# Design review: a minibinder against a Paenibacillus IrrE N-terminal-like protein

The target was an IrrE N-terminal-like domain-containing protein from Paenibacillus, possibly a single domain of it.

Target sequence: MAKVPFISLEQMEAITEKILMQYGFPIDSSDSSSIEVPVDEIIEFHFGLDIEWDVIDHFDPSGLVMAAIFPRKRKIVMNESCRDLFEEKIGTMHFTMAHELGHWVLHVDDEFDDQLSISIEDEEIYYCRSFSKKPPEEVQADMFAGCLLMPKPIFIQTINDLKENTNKITFRHLYKIADMFKVTISALKVRLHSLNLLYIDDKGRIHNSREDSDGQLSF

The site was largely helical and acidic. Target residues D40, E41 and E44 lay beside F45 and H46, and the surface extended to M21 through G24, a strand bearing D50 and E52, and a helix bearing E80, R83 and E87. The binder, 92 residues long, met it mainly through helices 2 and 3 and the loop between them.

Starting binder: SERERLLKEFKELVDKYVEEFKEFAKIVEDSGIKTKKAKHLLKDFYRVIRRMERALEINKKADLDMKEFIAKFKDYRKRKKKKIKKDIKEVL

Predicted complex (target, then binder):
Amino acid sequence: MAKVPFISLEQMEAITEKILMQYGFPIDSSDSSSIEVPVDEIIEFHFGLDIEWDVIDHFDPSGLVMAAIFPRKRKIVMNESCRDLFEEKIGTMHFTMAHELGHWVLHVDDEFDDQLSISIEDEEIYYCRSFSKKPPEEVQADMFAGCLLMPKPIFIQTINDLKENTNKITFRHLYKIADMFKVTISALKVRLHSLNLLYIDDKGRIHNSREDSDGQLSF
Amino acid sequence: SERERLLKEFKELVDKYVEEFKEFAKIVEDSGIKTKKAKHLLKDFYRVIRRMERALEINKKADLDMKEFIAKFKDYRKRKKKKIKKDIKEVL
């Protein structure tokens, strides 16, 4: 197996910011009425990949297939069996699409399997897999998705505005932020932690930083 | 300026292609077929239309190579038109 090169968070942010700038998505503007990154448009219009819907449950013996990429056919296939789930949980759909695009950008022309798929049933499963032993390619695709969907300049500005206008940040605030970006709460948590903007401890308590959480272990 | 001329050309193309794809949606709508597949196909048609309209709005802010961008847009339309025609035949 060929090893994938290491990519730092800052390098991944540079890769995704270049894509967004090339597409014409403003990464540092606060005057947009929506900060949702149009990942399906970027896939189909900018990269020239087709997004298709088909029943692909049989590609994985566990039956937990959410999507697959077919590099030679230049397409991403979303599992038709999951269409209602994706429509109810748009953040899951966006992350799944961004994850597969990550494979296209980072991993195509290696010994990449045409039948590679991502299986996401709920936010808890996704969150656990993000911190478990994953193949390096899957870790990189997850990092790509987070960076693409939550561009650093806009994301930092949004979180700093929240901190300035709110004395006690709650999960209701975080769900509103997740909805603004059209991402999952799990992806939002990972991005917050990676940038050290907010820290959610094991008990679900929200701190302004990891250092603050260490001083308040008893709640 | 050349950029202003190209933006006007691009806007005209977007308007033309949006109307073309609305006619594809009308074909399915006028058929009276209301299966789950037909409903999903209509949603996908309107998603393509919305994407074409958004490409115009995003491109207005970017100082990109407009000729390359227009070429990508024409290719996108060709690929989607071929797929949509196939999908209509399968539904009808």
């Amino acid at each position: 197996m060929a090893k994938v090169p290491f990519i730092s968070l800052e390098q991944m942010e540079a890769i995704t910011e270049k894509i967004l700038m090339q597409y014409g998505f403003p990464i540092d503007s606060s005057d947009s009425s929506s900060i949702e990154v149009p990942v399906d448009e970027i896939i189909e219009f900018h990269f020239g990949l087709d997004i298709e819907w088909d029943v692909i449950d049989h590609f994985d013996p566990s039956g937990l297939v959410m999507a697959a990429i077919f590099p030679r056919k230049r397409k991403i296939v979303m599992n038709e069996s999951c269409r209602d789930l994706f429509e109810e949980k748009i953040g899951t759909m966006h992350f799944t699409m961004a994850h597969e695009l990550g494979h296209w950008v980072l991993h195509v022309d290696d010994e990449f399997d045409d039948q590679l798929s991502i299986s996401i049933e709920d936010e808890e499963i996704y969150y656990c897999r993000s911190f478990s032993k994953k193949p390096p390619e899957e870790v990189q695709a997850d990092m790509f998705a987070g960076c693409l969907l939550m561009p650093k300049p806009i994301f930092i500005q949004t979180i700093n505005d929240l901190k300035e206008n709110t004395n006690k940040i709650t999960f209701r605030h975080l769900y509103k932020i997740a909805d603004m970006f059209k991402v999952t709460i799990s992806a939002l948590k990972v991005r917050l932690h990676s940038l050290n903007l907010l820290y959610i401890d094991d008990k679900g308590r929200i701190h302004n930083s990891r250092e603050d959480s260490d001083g308040q272990l008893s709640f | 300026s050349e950029r202003e001329r190209l933006l006007k050309e691009f806007k005209e193309l977007v308007d033309k292609y949006v109307e073309e794809f609305k006619e594809f949606a009308k074909i399915v709508e006028d058929s009276g077929i209301k299966t789950k597949k037909a409903k999903h196909l209509l949603k996908d048609f309107y998603r393509v239309i919305r994407r074409m309209e958004r490409a115009l709005e995003i491109n207005k802010k970017a100082d990109l190579d407009m000729k390359e961008f227009i070429a990508k847009f024409k290719d996108y339309r060709k690929r989607k038109k071929k797929k949509i025609k196939k999908d209509i035949k399968e539904v009808l």

All structures and binding verdicts here were computed, not measured. Each mutant was made from, and compared with, the best design so far, called the incumbent.

## 1. R47H

With R47H in place, the target was predicted to be engaged about as well as by the starting design, which remained the incumbent. On binder helix 2, the arginine's salt bridge to target D40 became a hydrogen bond from histidine, apparently an adequate substitute.

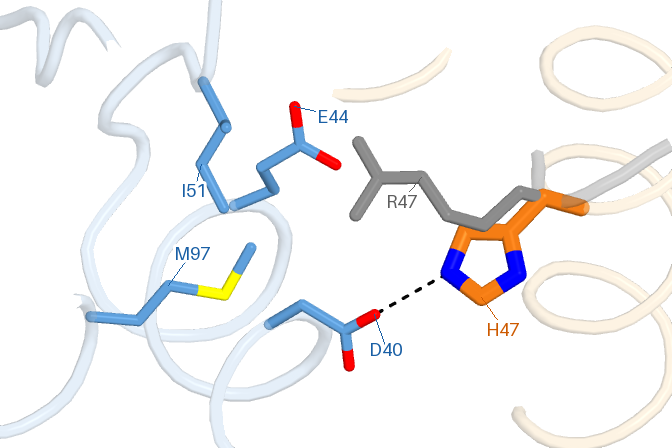
R47H with target D40, E44, I51 and M97, showing the old side chain in gray, the new in orange and target residues in blue. Throughout, dashed lines are the polar contacts of just the one model drawn; the discussion ignores those that don't recur across predictions.

## 2. L64S

The L64S mutant's predicted affinity was far lower than the incumbent's. Binder loop residue L64 had only grazed target Q22, Y23 and G24, yet with serine the complex could not be modelled reliably. Such light contacts hardly explained the loss; the leucine may have supported the loop's shape.

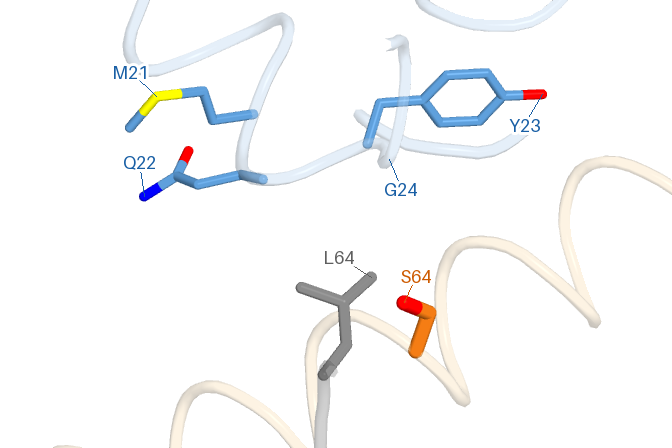
L64S, laid onto the earlier design's pose, with target M21 through G24.

## 3. R51I

R51I left the design a far stronger predicted binder, and it became the incumbent. The helix 2 arginine had formed salt bridges with target D40 and E44, whereas isoleucine simply rested against E41. In the binder's loop, K61 gained contact with target G24, and D63 a backbone hydrogen bond to target M21. Binder D44 lost its bridge to target R83, and binder A55 its contact with F45. A compact hydrophobic residue may have seated the binder better, despite the acidic surroundings.

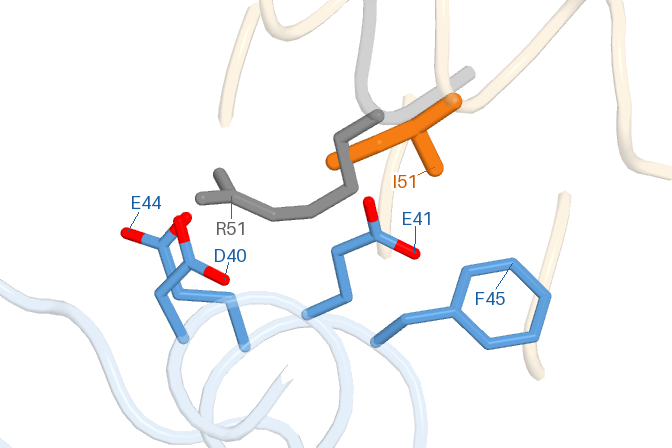
R51I with target D40, E41, E44 and F45.

## 4. K43M/A62H

With K43M/A62H in place, modelled engagement was worse than the incumbent's. On helix 2, K43 had lacked a stable contact, and methionine only brushed target E87. In the loop, histidine gave up alanine's light touch on target M21 through G24, and the neighbouring K61 and D63 contacts vanished. New polar contacts elsewhere evidently did not compensate, though neither mutation could be blamed alone.

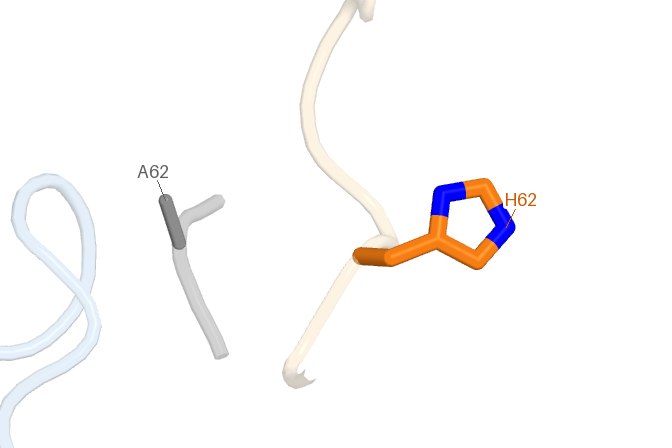
A62H, with the old binder laid onto the new pose and no target residue near enough to draw.

## 5. D63M

Computed affinity fell far below the incumbent's with D63M. Methionine lay against target M21, but the loop's backbone hydrogen bond to that residue was gone. Since that bond did not use the side chain, aspartate may have served by shaping the loop.

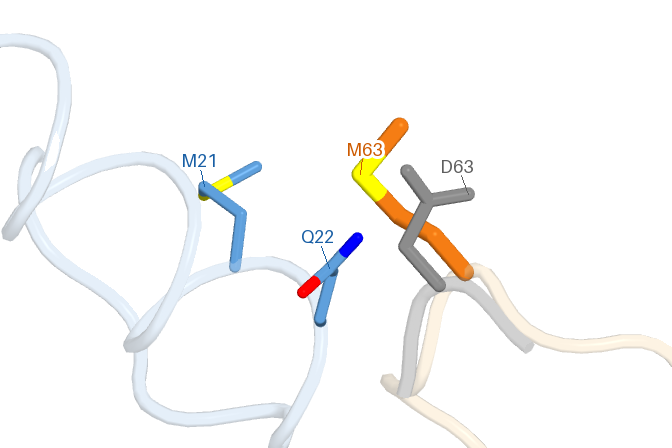
D63M with target M21 and Q22.

## 6. Y76F

Y76F made the design a stronger binder in the prediction and was carried forward with R51I. Either ring on helix 3 lay against target E44 and F45, suggesting that the hydroxyl was dispensable or awkward to bury. Binder H40 also gained a hydrogen bond to target R83, K43 a salt bridge to target E87, and K72 contact with target F45.

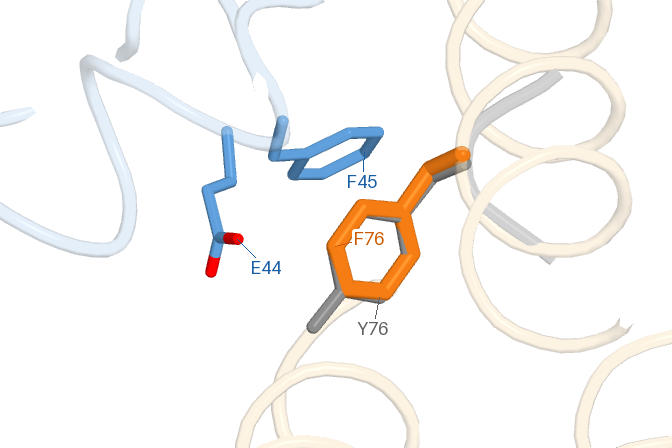
Y76F with target E44 and F45.

## 7. A62R

With A62R, the binder was predicted to engage the target less well than the incumbent did. Arginine reached target G24, but binder K61 lost its contact there, and D63 lost its backbone bonds to target M21 and Q22. The loop seemed to accommodate a small residue more easily.

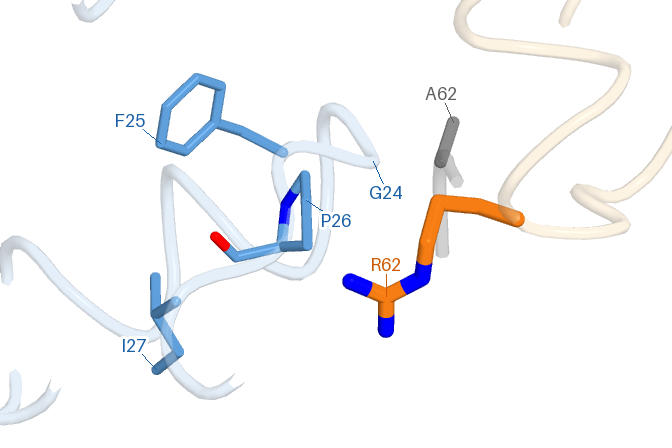
A62R with target G24, F25, P26 and I27, the old binder laid onto the new pose.

## 8. D63L/R79V

The expected affinity of D63L/R79V was far lower than the incumbent's, and no dependable pose emerged. Binder D63 had bonded to the backbone of target M21 and Q22. R79, on helix 3, had hydrogen-bonded to the backbone of target E44, lain against G48 and paired with D50. Valine could not supply those polar interactions, but its share of the loss was not isolated.

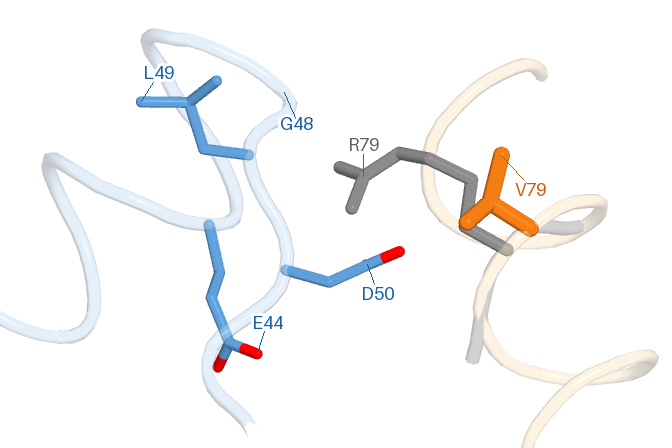
R79V, laid onto the earlier design's pose, with target E44, G48, L49 and D50.

## 9. A62L/D63S

A62L/D63S left a far weaker predicted binder than the incumbent. Leucine settled against target Y23 and G24, but serine kept none of aspartate's backbone bonds, and binder K72 came away from target F45. The added packing apparently could not offset these losses.

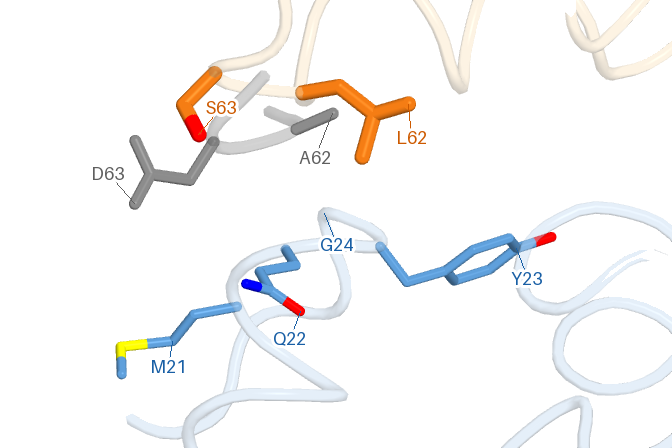
A62L/D63S with target M21 through G24.

## 10. R47E

With R47E in place, computed engagement was far worse than the incumbent's. Salt bridges to target D40 and E44 gave way to a carboxylate close to D40, and the binder's K61 and D63 contacts disappeared. Repulsion was the likely cause, since histidine had been tolerated here in the starting design.

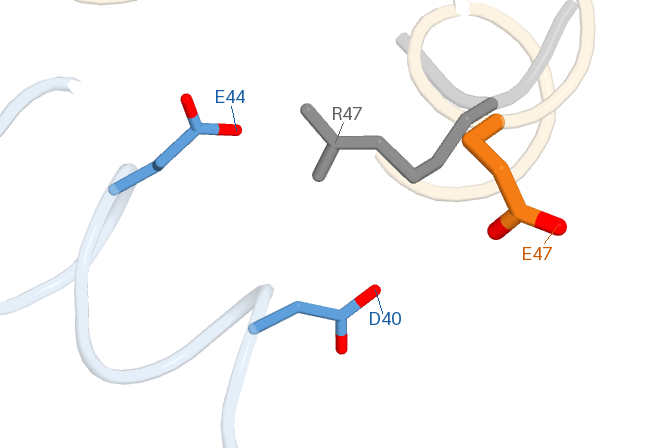
R47E with target D40 and E44.

## 11. K72N

The K72N mutant's modelled affinity was lower than the incumbent's. Asparagine, on helix 3, still touched target F45 but lost lysine's hydrogen bond to the backbone of target H46, perhaps for lack of reach. The backbone bonds of binder D63 also went.

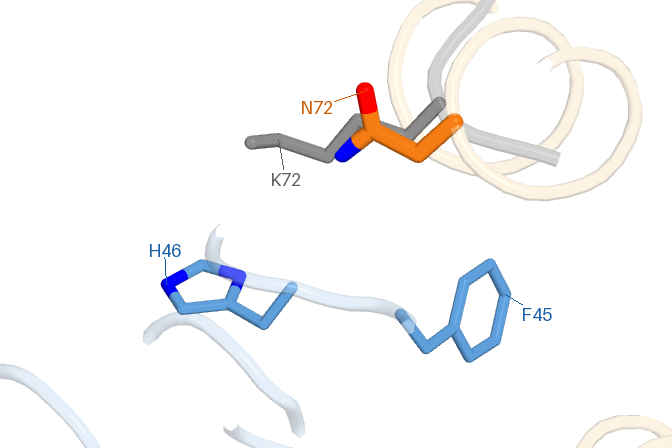
K72N with target F45 and H46.

## 12. F69L

F69L made for a weaker predicted binder than the incumbent. This helix 3 position still met target F45, and binder R54 gained contact with target E41, but D63 lost its backbone bonds. Altered packing may have shifted the loop.

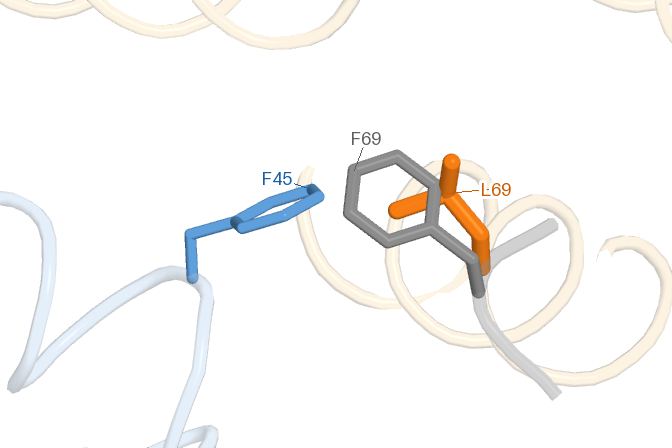
F69L with target F45.

## 13. F69M

With F69M, the target was expected to be held less well than by the incumbent. Methionine also kept contact with target F45, while binder R54, A55 and I58 gained packing on target E41, F45 and G24, respectively. Losing the K61 and D63 loop contacts may have outweighed those gains.

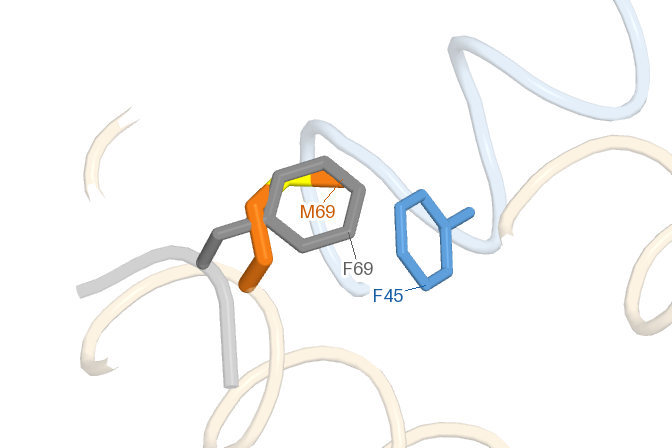
F69M with target F45.

## 14. F69Q/F73L

Predicted affinity rose with F69Q/F73L, which became the incumbent. On helix 3, glutamine only skimmed target F45, while leucine preserved the packing there. Binder I51 and A55 gained contact with F45, and R54 with target E41, so removing both rings may have let helix 2 approach more closely. Neither mutation was tested alone. The K61 and D63 contacts were lost here too, so their loss could not by itself explain the earlier declines.

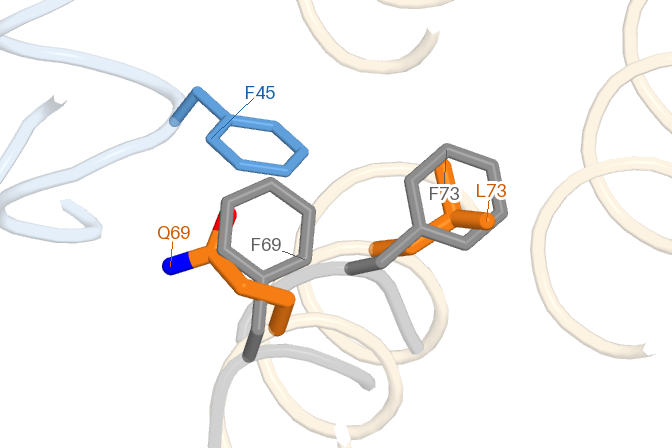
F69Q/F73L with target F45.

## 15. H40R

H40R left a predicted binder about as good as the incumbent and was not kept. The helix 2 histidine had rested against target R83. Arginine added salt bridges to target E80, D84 and E87 but brought its charge close to R83, and the effects may have cancelled.

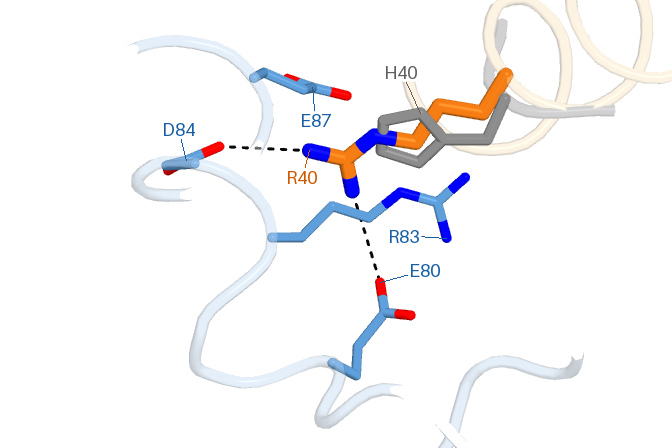
H40R with target E80, R83, D84 and E87.

## The final design and what the target wants

The best design carried R51I/F69Q/F73L/Y76F. It was predicted to bind far better than the start, with a confidently modelled interface.

Final binder: SERERLLKEFKELVDKYVEEFKEFAKIVEDSGIKTKKAKHLLKDFYRVIRIMERALEINKKADLDMKEQIAKLKDFRKRKKKKIKKDIKEVL

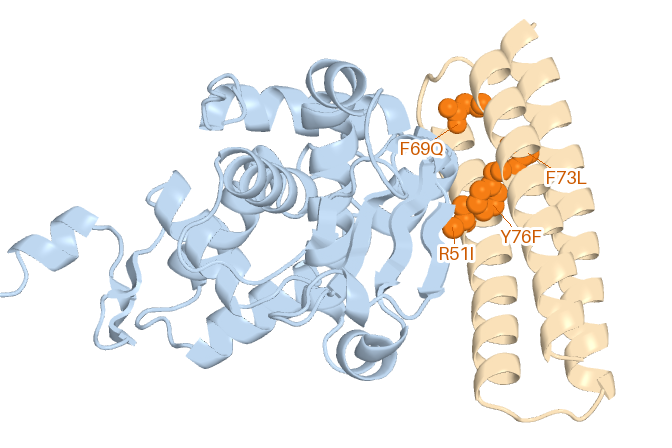
The final complex, with the target pale blue, the binder pale orange and side chains differing from the start as orange spheres.

The predictions favored a hydrophobic patch around target F45, formed by binder F10, I51, A55, L73 and F76. Isoleucine beat arginine at 51, phenylalanine beat tyrosine at 76, and Q69 and L73 were supported only as a pair. Around that patch, basic binder residues met target acids: R47, R50, R54 and K80 at the D40, E41 and E44 cluster, R79 at D50, and K43 at E87. Lysine at 72 reached target H46.

Near target G24, where binder I58 and L64 packed, the predictions favored keeping A62, D63 and L64. They argued against bulk at 62, serine at 64, an acid at 47, asparagine at 72, and leucine or methionine at 69 alongside F73. Extra salt bridges alone did not ensure better predicted binding.